Editing a minibinder against a Bradyrhizobium acyltransferase

How can a small protein cover a patch of hydrophobic side chains while accommodating the charges and exposed backbone around it? Burying nonpolar surface is generally favorable, but polar groups that lose their water need new partners. That is the problem posed by this site on the toxin-activating lysine-acyltransferase from Bradyrhizobium.

Target sequence: QAGASAPGQPAAAPPPKTVSQVLGEITWLMTQSPRHKSIPLGDLEWLVMPAILLKQFRMFYKGEQPVGVAVWALVDDLVAKRIDAGDKRLTAVEWKSGANMRILDVVAPFGAEAEMREQLAAI

Starting minibinder, 73 residues: QLLEDLLNAFEELGGSRNRSFLELVLLAALSERGEESLSREELRRIAERLASAQKVKRFEEYTVEEWAEIFRQ

All structures here are models, and every effect on binding is a computed estimate with no experiment behind it. Each variant is made from the parent sequence, the best design so far, and replaces it only by outperforming it.

1. Problem: Binder E65, in helix 4, forms a salt bridge with target K55. What does E65→M do? Solution: Predicted affinity is essentially unchanged, and the edit is not kept. Methionine only grazes target K55, which suggests that this ion pair contributes little net energy, as is common near water.

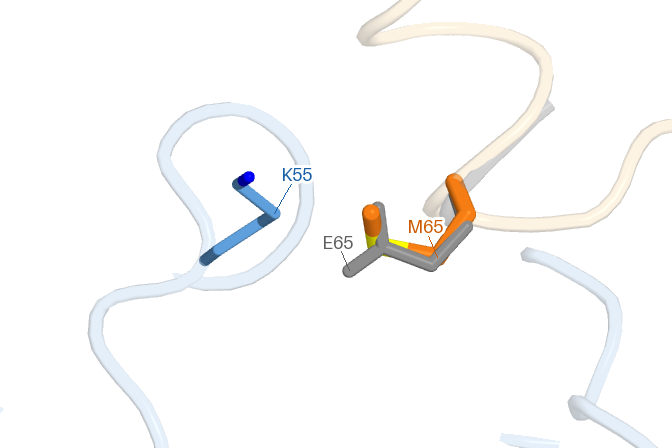
E65→M is shown beside target K55, with the old side chain gray, the new one orange and the target's residues blue. These views use one predicted model apiece and draw its polar contacts as dashes; the text counts only contacts that most of the models share.

2. Problem: Binder L27, in helix 2, rests against target L54 and A92. How does L27→V fare? Solution: Computed binding goes up, and V27 enters the parent sequence. Valine keeps both contacts and adds target V93, while binder L24 gains target A92 and binder W67 loses target L53. The shorter side chain may let the helix settle more snugly against this nonpolar surface.

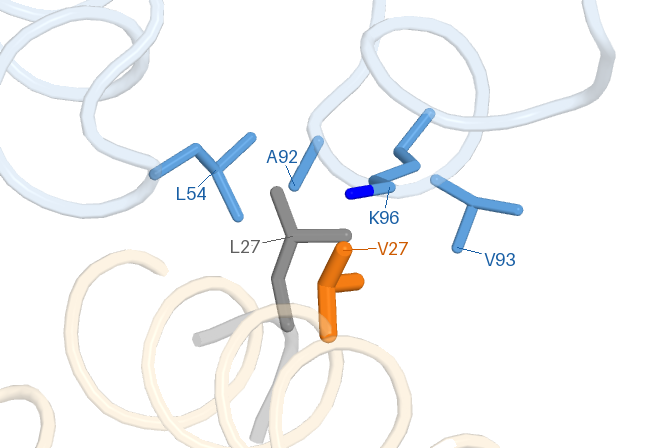
L27→V is shown with target L54, A92, V93 and K96.

3. Problem: Binder E32 and E65 form salt bridges with target K55, and binder Y62 makes a backbone hydrogen bond with target V19. What follows from E32→Q, Y62→L and E65→D together? Solution: The variant underperforms badly in silico, and its position on the target cannot be modeled reliably. Weaker charge pairing or a reshaped loop could be responsible, but the edits cannot be judged separately.

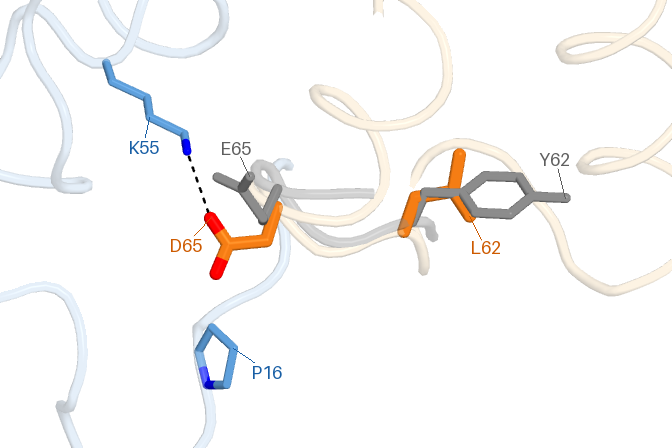
Y62→L and E65→D are shown with target P16 and K55.

4. Problem: Binder I46, in helix 3, has no persistent contact with the target. Does I46→L matter? Solution: Predicted affinity rises, and the edit is carried forward. Leucine makes no lasting target contact either, so the interface offers no explanation. Better packing within the binder is one possibility.

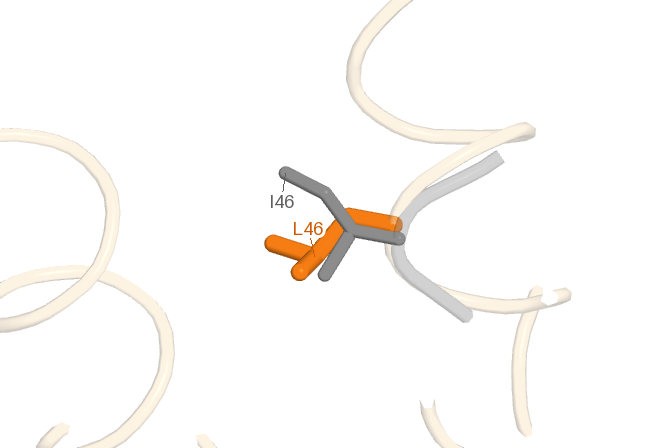
I46→L is shown, with no target residue near enough to draw.

5. Problem: Binder Q1 has no regular target partner, binder S20 hydrogen-bonds to target E45, and binder L24 lies against target M49, P50, L53 and A92. What comes of Q1→S, S20→I and L24→S? Solution: This variant outperforms the parent sequence in silico, and all three edits are kept. Binder S1 remains unengaged, I20 meets target E45 and M49, and S24 retains only target L53. Binder F21 now reaches target V19 and L53, and binder V64 also meets V19, although contacts such as the salt bridge from binder E32 disappear. Moving bulk one turn along helix 2 may seat F21 better, but no single edit can take the credit.

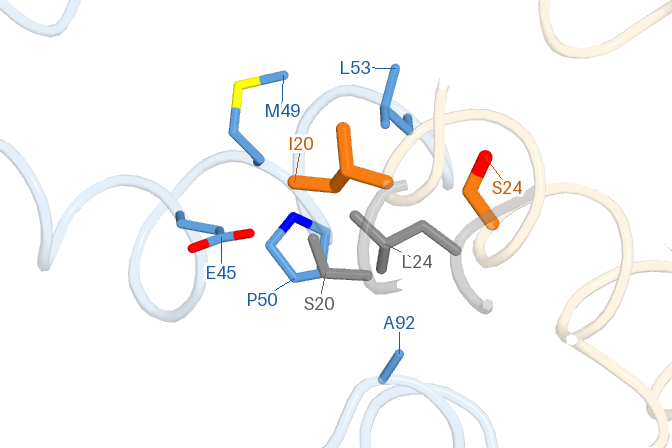
L24→S and S20→I are shown with target E45, M49, P50, L53 and A92.

6. Problem: Binder V64, in helix 4, touches target V19, K55 and F57 and shares a backbone hydrogen bond with target K17. Binder L2 and L3, in helix 1, have no stable target contacts. What happens with L2→M, L3→F and V64→L? Solution: Computed binding goes down sharply. The helix 1 positions stay unengaged, while L64 trades target V19 for I52 and loses the backbone bond. Leucine may be too large here, though the other edits could contribute.

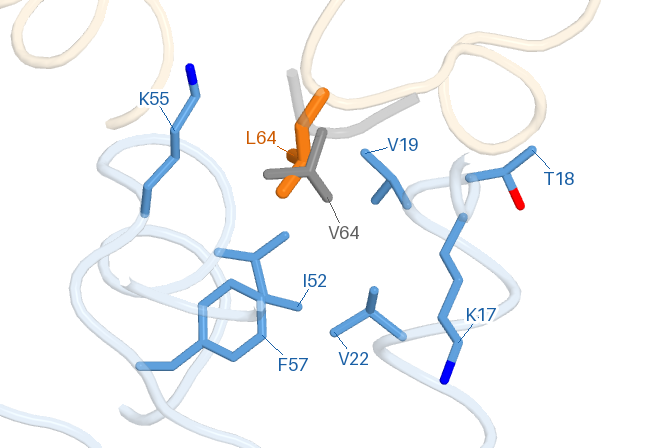
V64→L is shown among target K17, V19, I52, K55 and F57.

7. Problem: Binder N18 sits in a loop without a consistent target partner. What is the effect of N18→S? Solution: Predicted affinity falls steeply. Serine gains a hydrogen bond to target E45, but binder F21, E23 and S24 lose target V19, A92 and L53, respectively. The binder appears to shift, and its new contacts may not repay the lost packing.

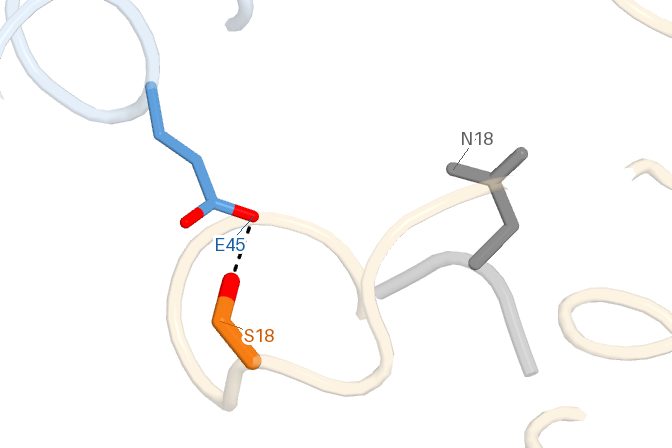
N18→S is shown near target E45, with the old binder overlaid on the new pose.

8. Problem: Binder R58, another loop residue, also lacks a lasting target contact. How does R58→P compare? Solution: It underperforms by a wide margin in silico. No change in contacts accounts for this. Proline restricts the backbone and might strain the loop that runs on toward the target.

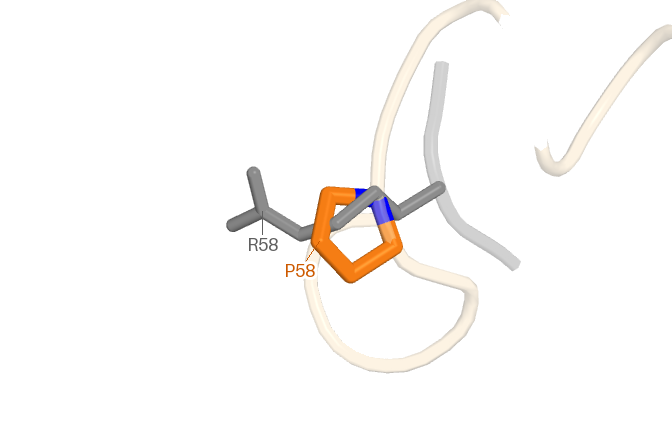
R58→P is shown, with no target residue within drawing range.

9. Problem: Binder V64 fits against target V19, K55 and F57 while bonding to the K17 backbone. What does V64→I do on its own? Solution: Computed binding goes down a long way. Like leucine, isoleucine reaches target I52 but gives up V19 and the K17 bond. One extra carbon seems enough to push the two backbones apart.

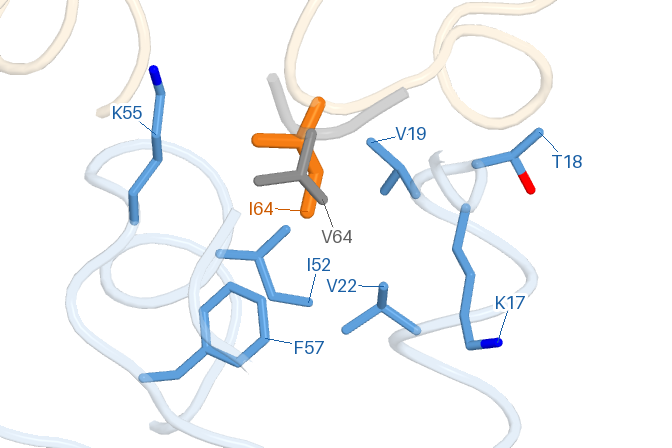
V64→I is shown among target K17, V19, I52, K55 and F57.

10. Problem: Binder E23, in helix 2, leans on target A92. What about E23→D? Solution: Predicted affinity falls markedly. Aspartate still touches target A92, yet binder F21 loses target V19 and L53, and binder S24 loses L53 too. With the charge unchanged, the cause may be aspartate's shorter reach or its lower tendency to form helices.

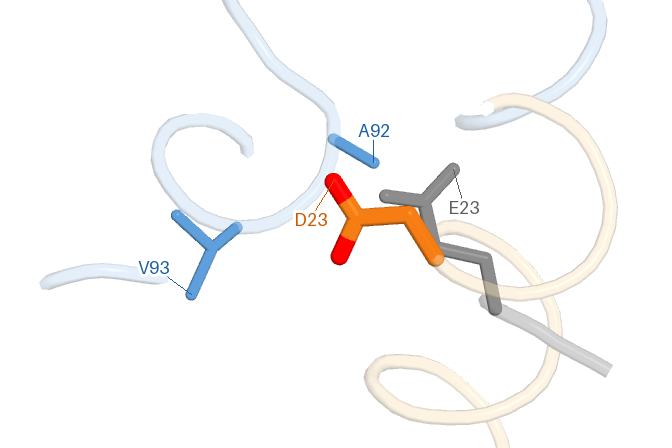
E23→D is shown beside target A92 and V93.

11. Problem: Binder T63, just before helix 4, contacts target P16 and K17. Where does T63→P lead? Solution: The variant heavily underperforms in silico. Proline keeps target P16 but loses K17, and binder F21 parts from target V19. Threonine often caps the start of a helix, so losing its hydroxyl may also unsettle this junction.

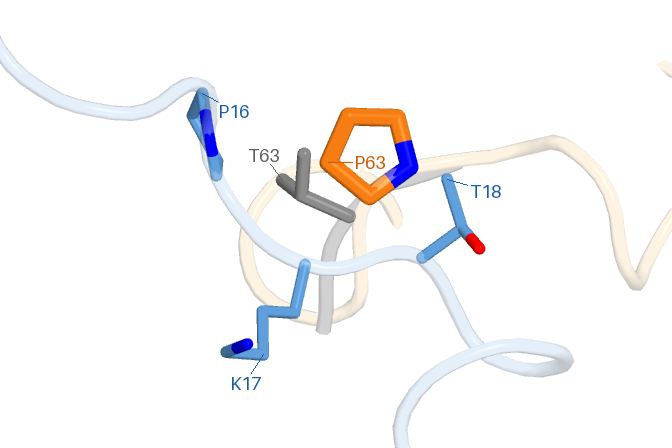
T63→P is shown with target P16, K17 and T18.

12. Problem: Binder E60, in the same loop, touches target S20 and hydrogen-bonds to it through the backbone. What results from E60→A? Solution: Computed binding goes down substantially. Alanine preserves those interactions and adds a backbone bond with target V19, but binder F21 and V64 both lose their packing there. The local contacts do not explain the drop, which may reflect a wider shift.

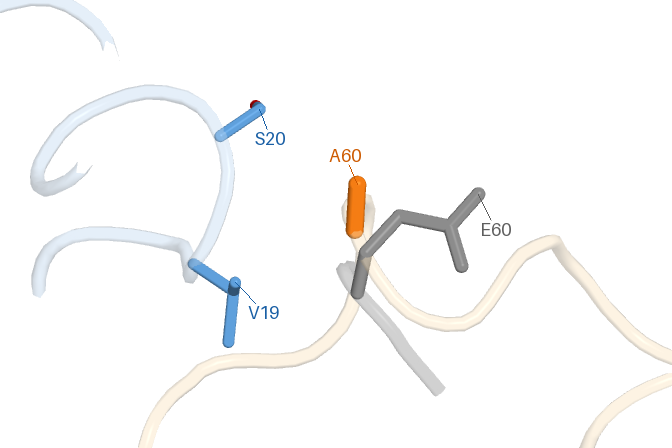
E60→A is shown beside target V19 and S20.

13. Problem: Binder S31, in helix 2, lies against target K96. How does S31→E turn out? Solution: Predicted affinity falls sharply. Glutamate does form a salt bridge with target K96, but binder V27 loses target A92 and binder F21 loses target V19. The ion pair may draw the helix away from more valuable nonpolar contacts.

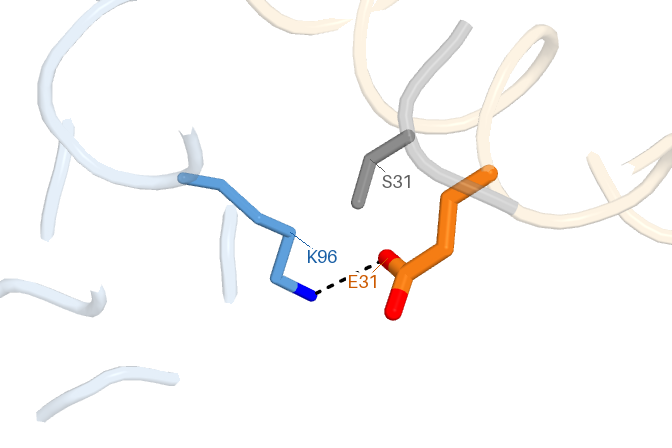
S31→E is shown beside target K96.

14. Problem: Binder F21, in helix 2, covers target V19 and L53. What does F21→Q bring? Solution: Computed binding goes down greatly. Glutamine finds no stable target partner, and binder V27 slips off target A92. A polar amide is probably a poor substitute for an aromatic ring against these hydrocarbon side chains.

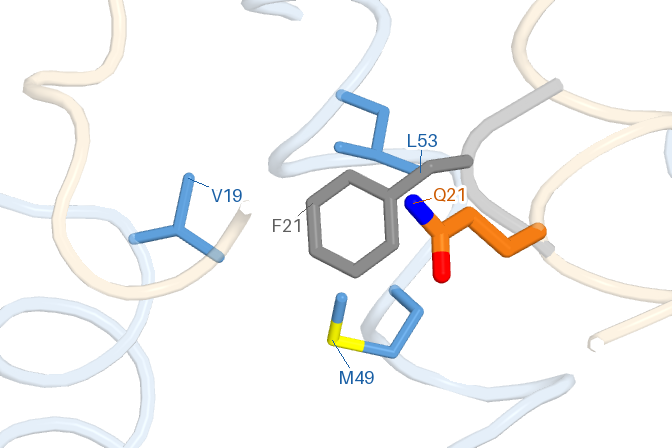
F21→Q is shown with target V19, M49 and L53.

15. Problem: Binder F21 touches target V19 and L53, binder V27 touches target L54, A92 and V93, and binder S31 touches target K96. What if F21→K, V27→I and S31→E are combined? Solution: The variant underperforms severely in silico, with no dependable bound arrangement. Placing lysine on a nonpolar patch is plausibly costly, and S31→E is already unfavorable alone. The effect of V27→I remains unknown.

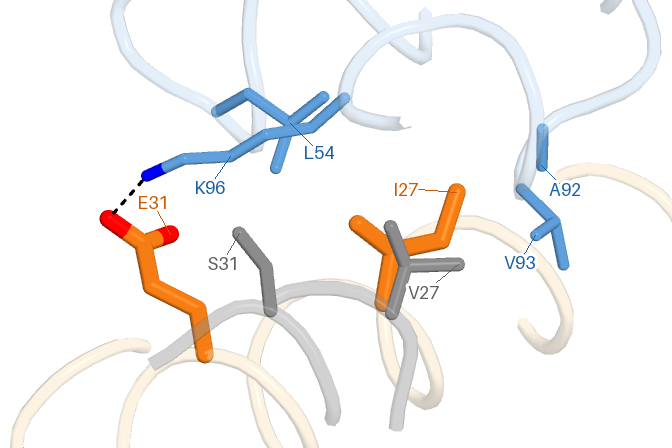
V27→I and S31→E are shown with target L54, A92, V93 and K96.

16. Problem: Binder E23 contacts target A92, while the binder's own D5 and K55, in helices 1 and 3, have no regular target partners. How do D5→E, E23→D and K55→R fare together? Solution: Predicted affinity falls far below that of the parent sequence. Binder E5 and R55 stay unengaged and D23 keeps target A92, but binder F21 and S24 lose their packing. This echoes E23→D alone, which could suffice to explain the drop.

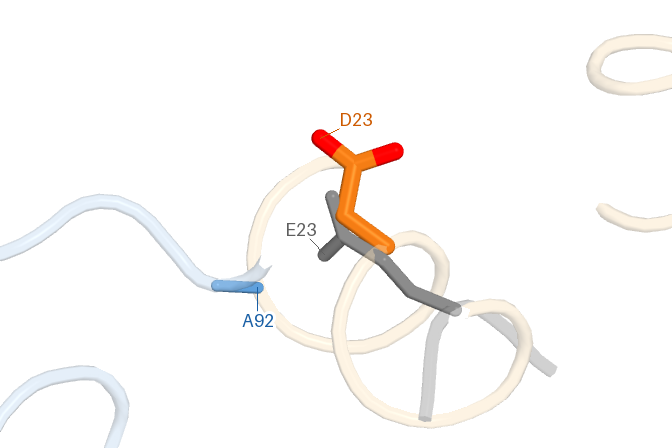
E23→D is shown beside target A92.

17. Problem: Binder I20 rests on target E45 and M49, whereas binder L7, in helix 1, and R58 make no lasting target contact. What follows from L7→I, I20→A and R58→P? Solution: Computed binding goes down steeply. Binder I7 and P58 gain no partners, and A20 reaches target E45 but not M49. Lost hydrophobic coverage may contribute, but R58→P causes a large drop by itself, so alanine's share is uncertain.

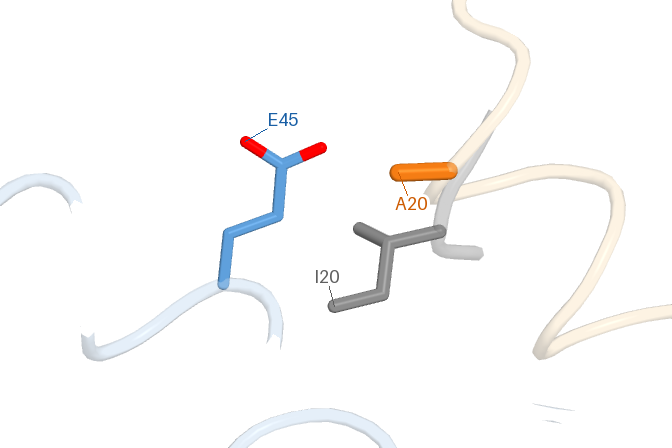
I20→A is shown near target E45, with the old binder overlaid on the new pose.

18. Problem: Binder E23 meets target A92, binder V64 engages target K17, V19, K55 and F57, and binder Q54, in helix 3, has no consistent partner. What do E23→D, Q54→A and V64→L produce? Solution: The variant strongly underperforms in silico. Binder D23 keeps target A92 and A54 stays unengaged, while L64 again gains target I52 at the expense of V19 and the K17 bond. Crowding is plausible, though E23→D confounds the comparison.

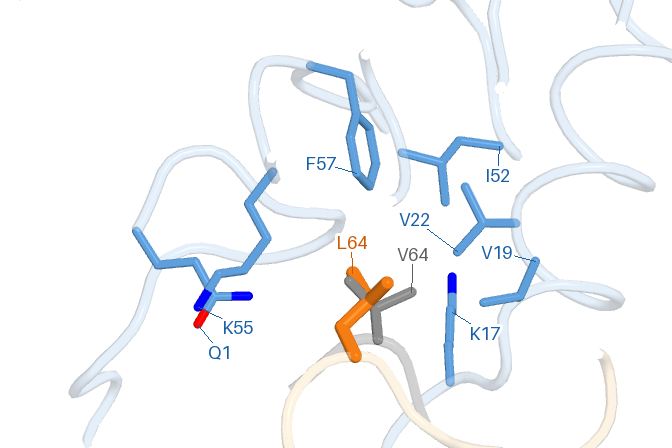
V64→L is shown among target K17, V19, I52, K55 and F57.

19. Problem: Binder A28, in helix 2, brushes target L54 and K96, binder V64 engages target K17, V19, K55 and F57, and binder E65 pairs with target K55. What happens with A28→K, V64→P and E65→K? Solution: Predicted affinity falls drastically, and the modeled complex is too uncertain to assign contacts. Proline cannot donate a backbone hydrogen bond, and the new lysines may repel the target's, but neither explanation is isolated.

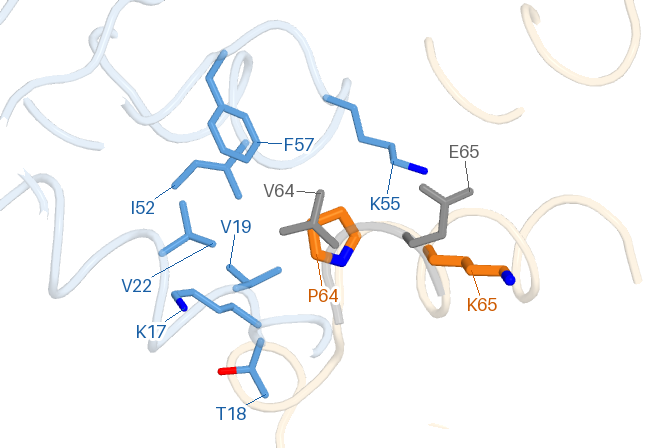
V64→P and E65→K are shown among target K17, V19, I52, K55 and F57.

The best design is variant 5, which carries Q1→S, S20→I, L24→S, L27→V and I46→L. It far outperforms the starting design in silico, and its interface is modeled with confidence.

Final sequence: SLLEDLLNAFEELGGSRNRIFLESVLVAALSERGEESLSREELRRLAERLASAQKVKRFEEYTVEEWAEIFRQ

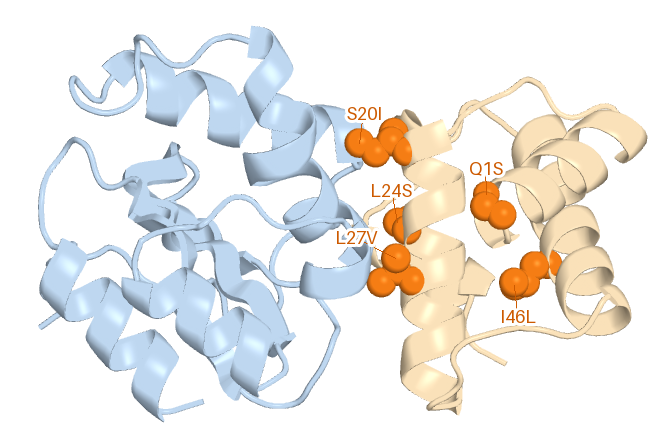
The final complex is shown with the target pale blue, the binder pale orange and the side chains that differ from the start as orange spheres.

What, then, does this target want from a binder? Along helix 2, the predictions favor carefully sized nonpolar side chains: aromatic F21 over target V19 and L53, and compact V27 against target L54, A92 and V93. Binder I20, on target E45 and M49, is favored in combination with a small S24. Glutamate is preferred to aspartate at binder position 23, and serine to glutamate at 31.

The predictions also favor a close fit between backbones, with binder E60, Y62 and V64 bonding to target S20, V19 and K17, respectively. Glutamate suits position 60, threonine 63 and valine 64, where larger side chains lose the backbone bond. Binder W67 and A68 add packing on target L53 and K55, while the salt bridge from binder E65 appears dispensable.

The models argue against a polar residue at binder position 21, extra bulk at 64 and proline at 58 or 63. They also discourage gaining a hydrogen bond or salt bridge at the cost of packing: most of the poorer variants lose the contact between binder F21 and target V19. Even positions without lasting target contacts, such as 18, 46 and 58, deserve care, since edits there can move predicted affinity in either direction.